**Scientist:** The target is an archaeal DUF11 domain-containing protein: MYYIFTKRVAIRKETFKLKYSTDGVSEFKVLLHLKNNTNKPIKDITIIDVLPKLIQPRTNFGTLHPSGIERGDKGIRIMWKIPELVSGEERIISYEVDAQFKIIGDISLPKATVKYKNKNNRAIHISSNSAKVVSGIMVEESSPGDRPATKRR

The starting nanobody, numbered sequentially along its chain, is: EVQLQASGGGFVQPGGSLRLSCAASGATSIFSRMGWFRQAPGKEREFVSAIVTGGGTDHYYADSVKGRFTISRDNSKNTVYLQMNSLRAEDTATYYCAWNRFWYRRNRYDYWGQGTQVTVSS

Here is the predicted structure of the unmutated complex.
Amino acid sequence: MYYIFTKRVAIRKETFKLKYSTDGVSEFKVLLHLKNNTNKPIKDITIIDVLPKLIQPRTNFGTLHPSGIERGDKGIRIMWKIPELVSGEERIISYEVDAQFKIIGDISLPKATVKYKNKNNRAIHISSNSAKVVSGIMVEESSPGDRPATKRR
Amino acid sequence: EVQLQASGGGFVQPGGSLRLSCAASGATSIFSRMGWFRQAPGKEREFVSAIVTGGGTDHYYADSVKGRFTISRDNSKNTVYLQMNSLRAEDTATYYCAWNRFWYRRNRYDYWGQGTQVTVSS
Repeated sequence: MYYIFTKRVAIRKETFKLKYSTDGVSEFKVLLHLKNNTNKPIKDITIIDVLPKLIQPRTNFGTLHPSGIERGDKGIRIMWKIPELVSGEERIISYEVDAQFKIIGDISLPKATVKYKNKNNRAIHISSNSAKVVSGIMVEESSPGDRPATKRR
Repeated sequence: EVQLQASGGGFVQPGGSLRLSCAASGATSIFSRMGWFRQAPGKEREFVSAIVTGGGTDHYYADSVKGRFTISRDNSKNTVYLQMNSLRAEDTATYYCAWNRFWYRRNRYDYWGQGTQVTVSS
């Protein structure tokens, strides 16, 4: 709402459920909306989104493919690069995720971050809102008639 | 829907070698975990080896096969291999590959192959 009245660069993050699952895994789409509401172009744009450990990206990306995907101790980091965004231009980045729910509830997604250069070649950093993915289904063992593949001791 | 095609089984003398392959199709996860399990008649299925696919170097072995078996992967083909050396009669079993949607999860595999027979006998 506030960004409608402000000439600025903004990024907004949304999630949509795509499929329900009976085994506690649900599929979601993540959208990142990057809008240049200034009257100048911005350049050298890097967008980073981070997924917590229980959520991982699927191979199905939108028209802009990531420049990098890294697995780490705290989750998965996805990077996109855009050379330029002219005045008034909006770019929408989409990707799909699998989310593993342990209980009925939600999993918080961190804010996406953007780094870009303004008209004065100065680096600027901004962040999106937070988002959530929500399940109404509890996590259960999904291999009927099968035992866990690895025994616990 | 993930489909797994295991191959490379056969008949071999003690001390011999075999290489198993498991090709996955329909996988949609960037990172996953693939494992090898085996089951002899009248026995419970047991863990043999596992590897994280899509990136990283994480791999695991049952104590009974450490030093003799080597798991590897070819990410471009979405395929894992199990090199089995110094085979013994006790390695005789049907070998199954399995695919786990989540690379960090150890206690559940979501899809299973039909298996390939390994027979070690004189």

**Colleague:** All structures and binding outcomes here are computed predictions, not laboratory measurements.

**Scientist:** The binder's V52, in CDR2, rests against the target's R71. What does V52Y do?

**Colleague:** The predicted effect is strongly negative. No reliable binding arrangement emerges, perhaps because tyrosine is too bulky for valine's space.

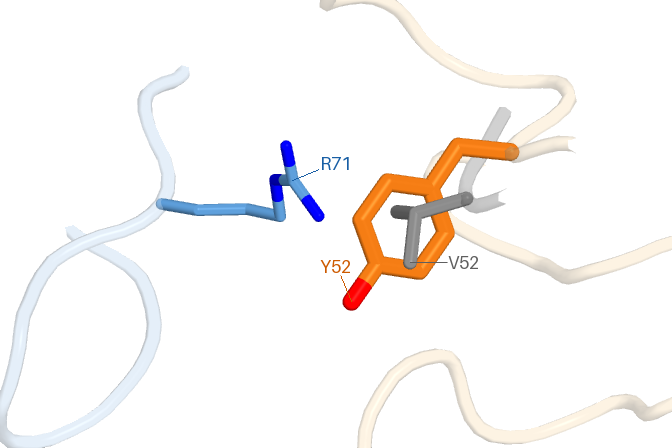
V52Y beside target R71, with the old side chain gray, the new one orange and the target blue. These views use one predicted model apiece and draw its polar contacts as dashes; a bond that most other predictions lack is treated as absent in the text.

**Scientist:** And F102E? That CDR3 phenylalanine lies against target V25, Q56, D98 and Q100.

**Colleague:** It has a large negative predicted effect, leaving the complex uncertain. A carboxylate probably suits neither the target's nonpolar V25 nor its acidic D98.

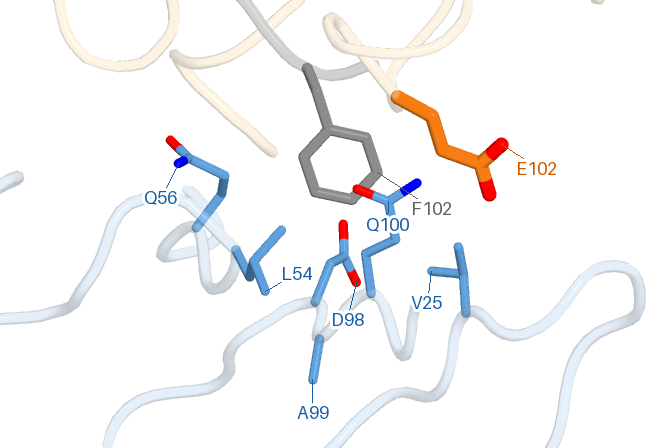
F102E with target V25, Q56, D98 and Q100.

**Scientist:** In CDR1, F31 contacts target I69, R71 and I76, and its backbone hydrogen-bonds to Q56. What about F31D?

**Colleague:** The prediction is sharply negative, with no dependable placement. Aspartate likely cannot cover the target's isoleucines as a ring does.

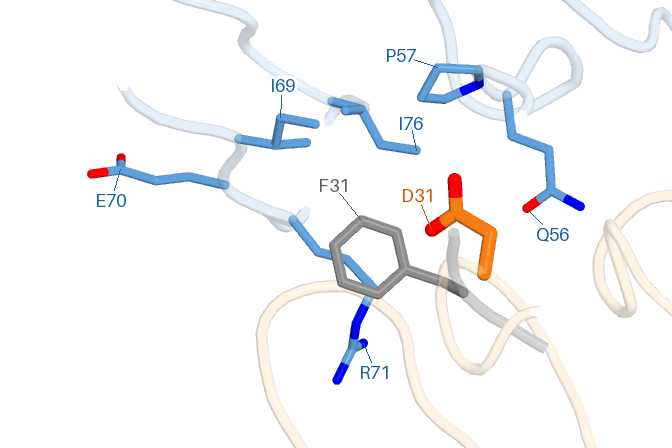
F31D overlaid on the earlier pose, with target Q56, I69, R71 and I76.

**Scientist:** How does F102Y fare, adding a hydroxyl to the ring beside target V25, Q56, D98 and Q100?

**Colleague:** Its predicted effect is strongly negative. The docking becomes doubtful, suggesting that the hydroxyl lacks room or is costly to bury.

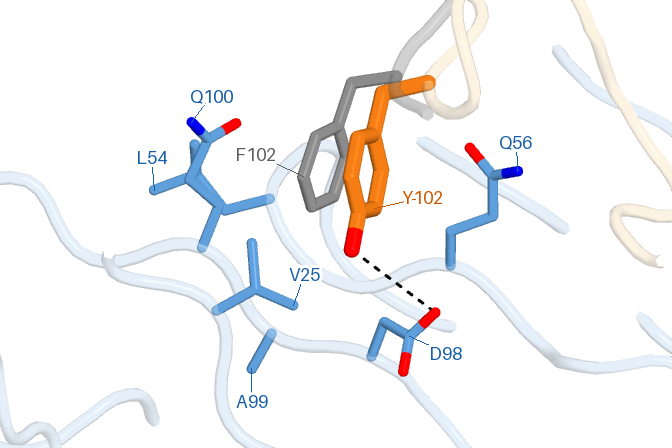
F102Y with target V25, Q56, D98 and Q100.

**Scientist:** Y104 in CDR3 touches target K53 and L54. What happens with Y104W?

**Colleague:** The predicted effect is positive, so this variant becomes the template for further swaps. Tryptophan keeps both contacts, reaches target Q100 and hydrogen-bonds to K53's backbone. Its larger ring system may span this patch better.

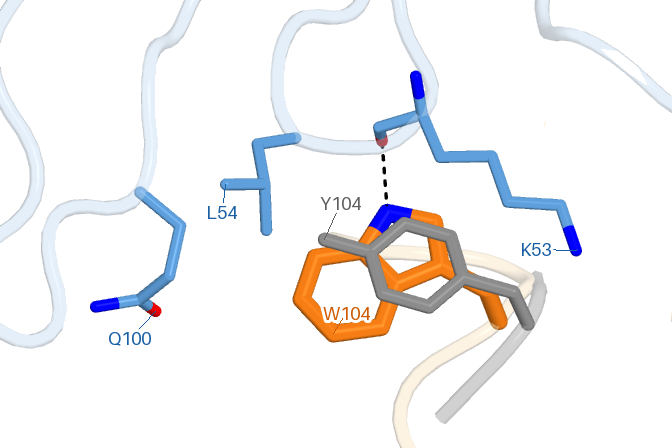
Y104W with target K53, L54 and Q100.

**Scientist:** In this template, V52 only grazes target R71. What about V52N?

**Colleague:** That is negative in the prediction. Asparagine makes no lasting target contact, although binder I30 gains one with target F61. The contacts don't explain the loss, but valine may help shape CDR2.

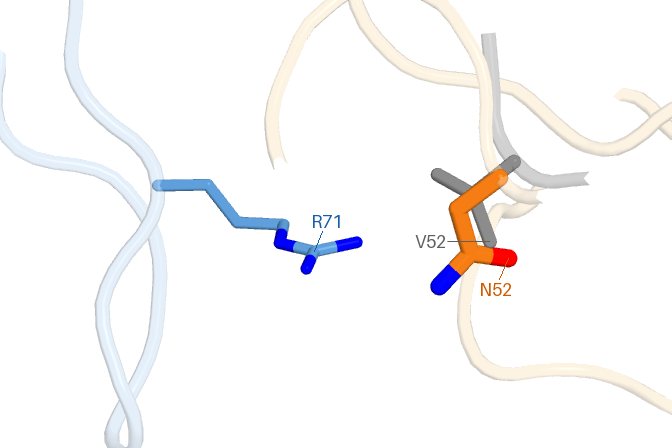
V52N beside target R71.

**Scientist:** Consider A27V+F31Y+W103F+R108K. On the binder, A27 has no stable partner, F31 meets target Q56, I69, R71 and I76, W103 leans on target R71, and R108 pairs with target D23.

**Colleague:** Together they have a positive predicted effect and become the template. V27 brushes target T59, while Y31 retains only target R71 and I76. F103 stays on target R71, and K108 keeps the salt bridge while touching target E141. Binder F102 gains target A99, and W104 trades its K53 hydrogen bond and Q100 contact for target I55 and Q56. These conservative swaps may let the loops settle better, but none can be credited alone.

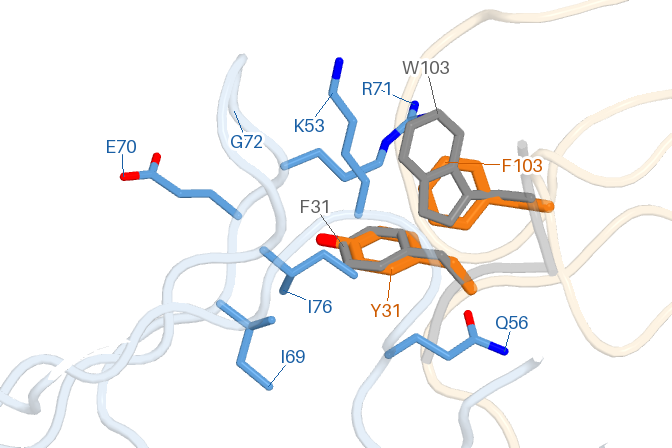
F31Y+W103F with target Q56, I69, R71 and I76.

**Scientist:** With F102 now touching target A99 besides V25, Q56, D98 and Q100, what does F102Y do?

**Colleague:** Again the predicted effect is strongly negative, without a convincing complex. The hydroxyl seems unwelcome in either background.

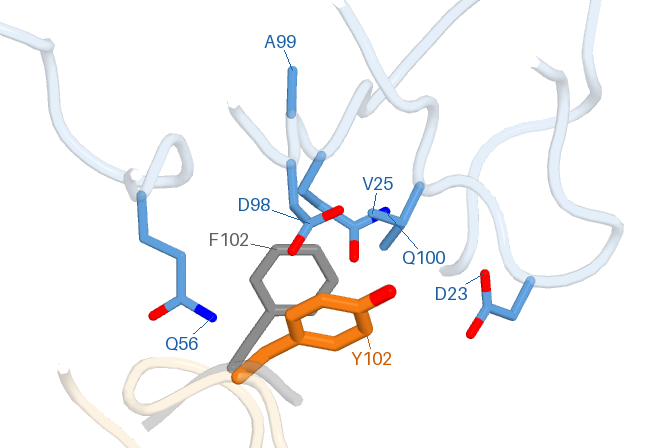
F102Y with target V25, Q56, D98, A99 and Q100.

**Scientist:** What about D58T+W104N+R106P+N107D? Binder D58 forms a salt bridge with target R71, and W104 covers target L54, I55 and Q56. R106 holds target D146 through charge and backbone, while N107 skims the target around P144.

**Colleague:** The predicted effect is heavily negative, and the binder has no clear placement. Lost salt bridges, lost aromatic surface or proline's constrained backbone could each contribute.

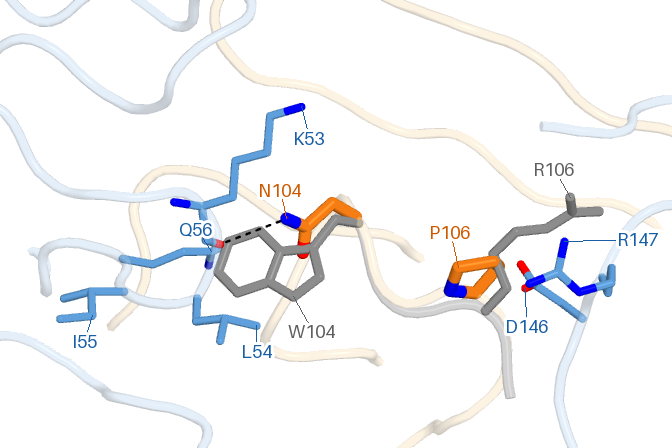
W104N+R106P with target L54, I55, Q56 and D146.

**Scientist:** Binder Y31 sits against target R71 and I76. How does Y31D fare?

**Colleague:** It comes out strongly negative, with no trustworthy predicted fit. As before, a small charged group seems a poor substitute for the ring.

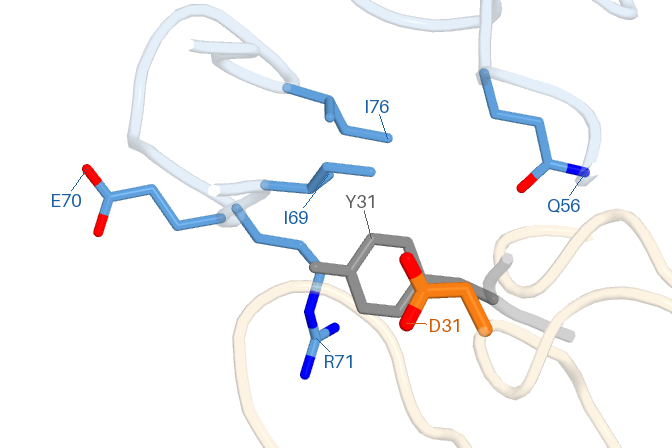
Y31D overlaid on the earlier pose, with target I69, R71 and I76.

**Scientist:** And Y31S+T57R+R106H+N107Y? Binder Y31 contacts target R71 and I76, T57 grazes that arginine, R106 holds target D146, and N107 brushes the stretch around it.

**Colleague:** A large negative effect is predicted. The arrangement is unresolved, and losing the ring at 31 is a plausible cause, though inseparable from the other swaps.

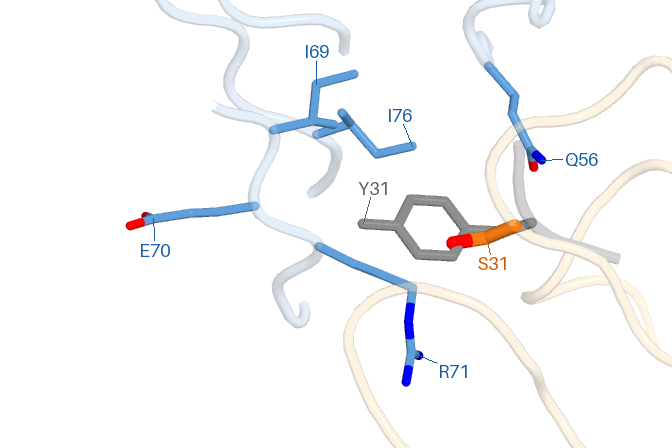
Y31S with target I69, R71 and I76.

**Scientist:** Take I30H+Y31I+G56Y+W104I. Binder I30 lies against target P57, T59 and I69, Y31 against target R71 and I76, and W104 against target L54, I55 and Q56. Binder G56 just reaches target R71.

**Colleague:** The predicted effect is severely negative, with no credible docking. Reshaping the packing of CDR1 and CDR3 together may be too much, and tyrosine could crowd CDR2.

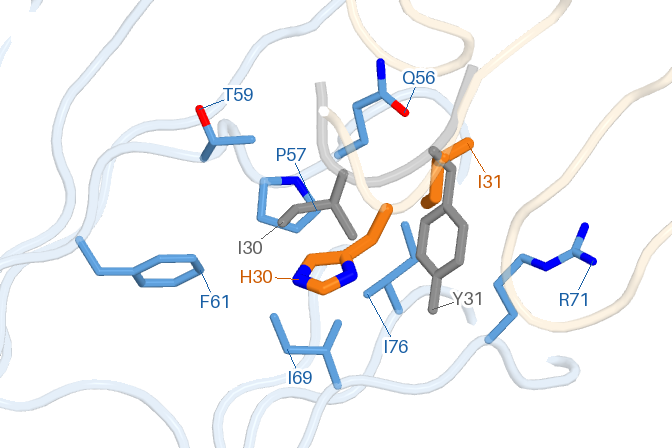
I30H+Y31I overlaid on the earlier pose, with target P57, T59, I69, R71 and I76.

**Scientist:** The backbone of binder G55 hydrogen-bonds to target R71. What does G55S change?

**Colleague:** The predicted effect is about neutral, so the template keeps glycine. Serine only brushes R71, while binder Y31 gains contact with target I69, possibly offsetting the lost bond.

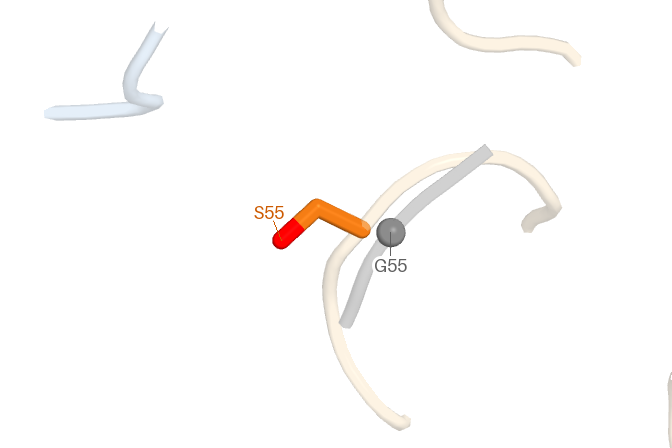
G55S, with no target residue near enough to draw.

**Scientist:** What about F102L, where the ring meets target V25, Q56, D98, A99 and Q100?

**Colleague:** Here the predicted effect is positive, and leucine joins the template. It touches only target V25 and Q100, but binder I30 gains target F61, and Y31 gains target I69 and a backbone hydrogen bond to Q56. A smaller nonpolar side chain may let CDR1 seat more closely.

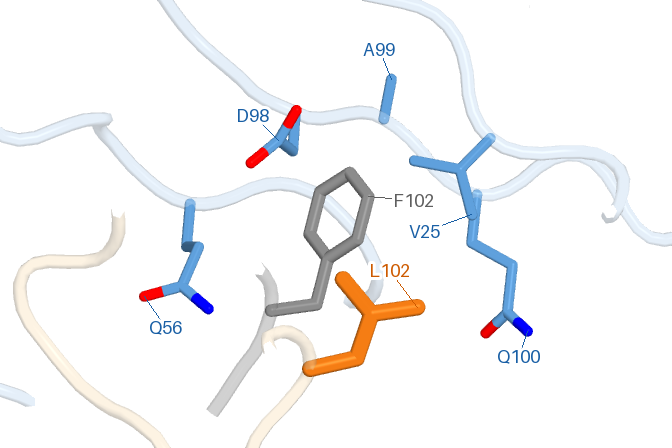
F102L with target V25, Q56, D98 and Q100.

**Scientist:** And L102R, replacing that leucine against target V25 and Q100?

**Colleague:** The prediction turns strongly negative, with no settled complex. Despite nearby target acids, this position appears to need a nonpolar side chain.

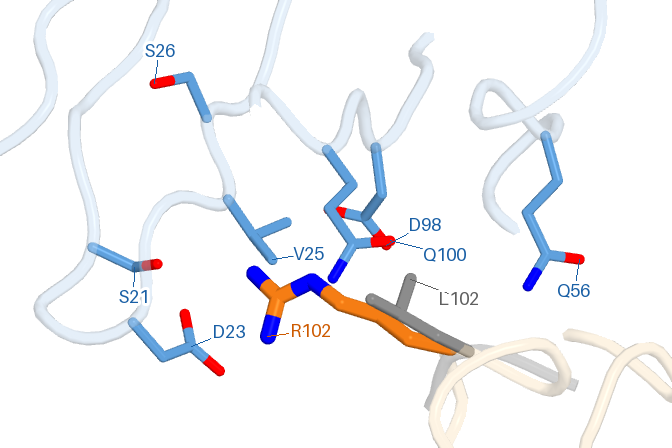
L102R overlaid on the earlier pose, with target D23, V25, D98 and Q100.

**Scientist:** How about S29P+I30P+Y31L+G56R? Binder S29 skims the target around P57, and G56 grazes target R71. I30 pairs backbones with target P57 and nestles against R58, T59, F61 and I69. Binder Y31 hydrogen-bonds to target Q56 and the backbones of I69 and R71, also touching I76.

**Colleague:** Their predicted effect is very negative, and no reliable interface forms. Proline lacks the amide hydrogen used in backbone pairing and could distort CDR1, though the other swaps may matter too.

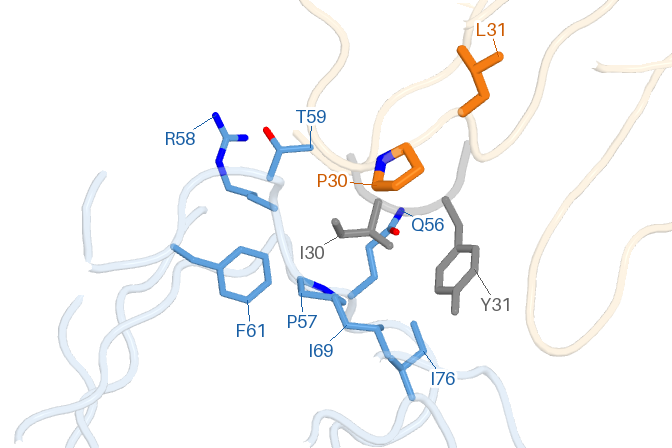
I30P+Y31L overlaid on the earlier pose, with target Q56, P57, F61, I69 and I76.

**Scientist:** What of Y31E+L102Q+W104S+D110M? Binder Y31 covers target I69, R71 and I76, L102 meets target V25 and Q100, and W104 spans target L54 to Q56 and Q100. Binder D110 sits near the like-charged target D23.

**Colleague:** The combined predicted effect is strongly negative, leaving the placement uncertain. Any relief of repulsion is probably outweighed by making the packing residues polar.

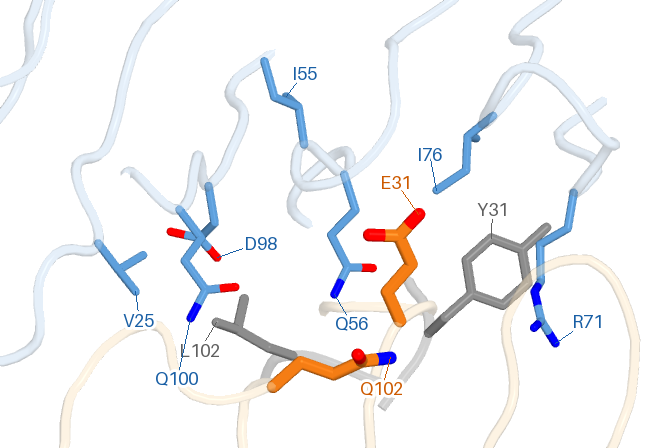
Y31E+L102Q overlaid on the earlier pose, with target V25, R71, I76 and Q100.

**Scientist:** Binder D58 has its salt bridge to target R71. What does D58Y do?

**Colleague:** Its predicted effect is large and negative. With no dependable complex remaining, the charge pair looks important, although tyrosine's bulk could also interfere.

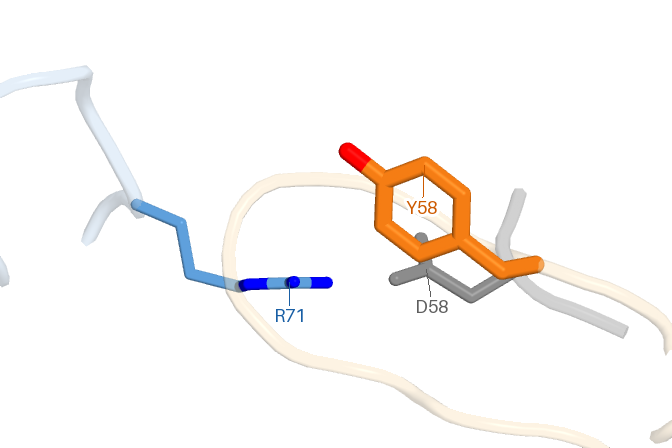
D58Y beside target R71.

**Scientist:** Which design is best overall?

**Colleague:** The one carrying A27V+F31Y+F102L+W103F+Y104W+R108K. Relative to the start, the predicted effect is strongly positive, with moderate confidence in the modelled interface. Its sequence is: EVQLQASGGGFVQPGGSLRLSCAASGVTSIYSRMGWFRQAPGKEREFVSAIVTGGGTDHYYADSVKGRFTISRDNSKNTVYLQMNSLRAEDTATYYCAWNRLFWRRNKYDYWGQGTQVTVSS

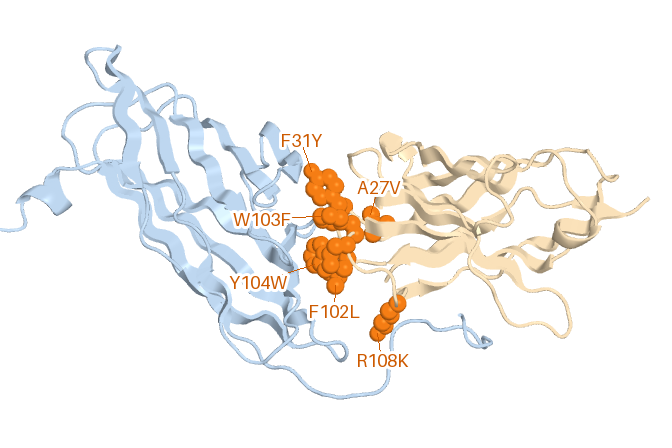
The final complex, with the target pale blue, the binder pale orange and changed side chains as orange spheres.

**Scientist:** So what does this target want from a binder?

**Colleague:** In CDR1, the predictions favor backbone pairing from T28 and I30 to target T59 and P57, with I30's nonpolar side chain near target F61. They also favor an aromatic ring at binder 31 over target I69, R71 and I76. In CDR2, they favor valine at 52 and an acidic D58 facing target R71.

In CDR3, they favor leucine at 102 against target V25 and Q100, and tryptophan at 104 along target L54 to Q56. The best design also keeps a ring at 103 on target R71 and offers R101, R105 and K108 to target D23, though no variant isolates those roles. The predictions argue against charge or a hydroxyl at binder 102, aspartate at 31, tyrosine at 52 or 58, and stripping several packing side chains at once.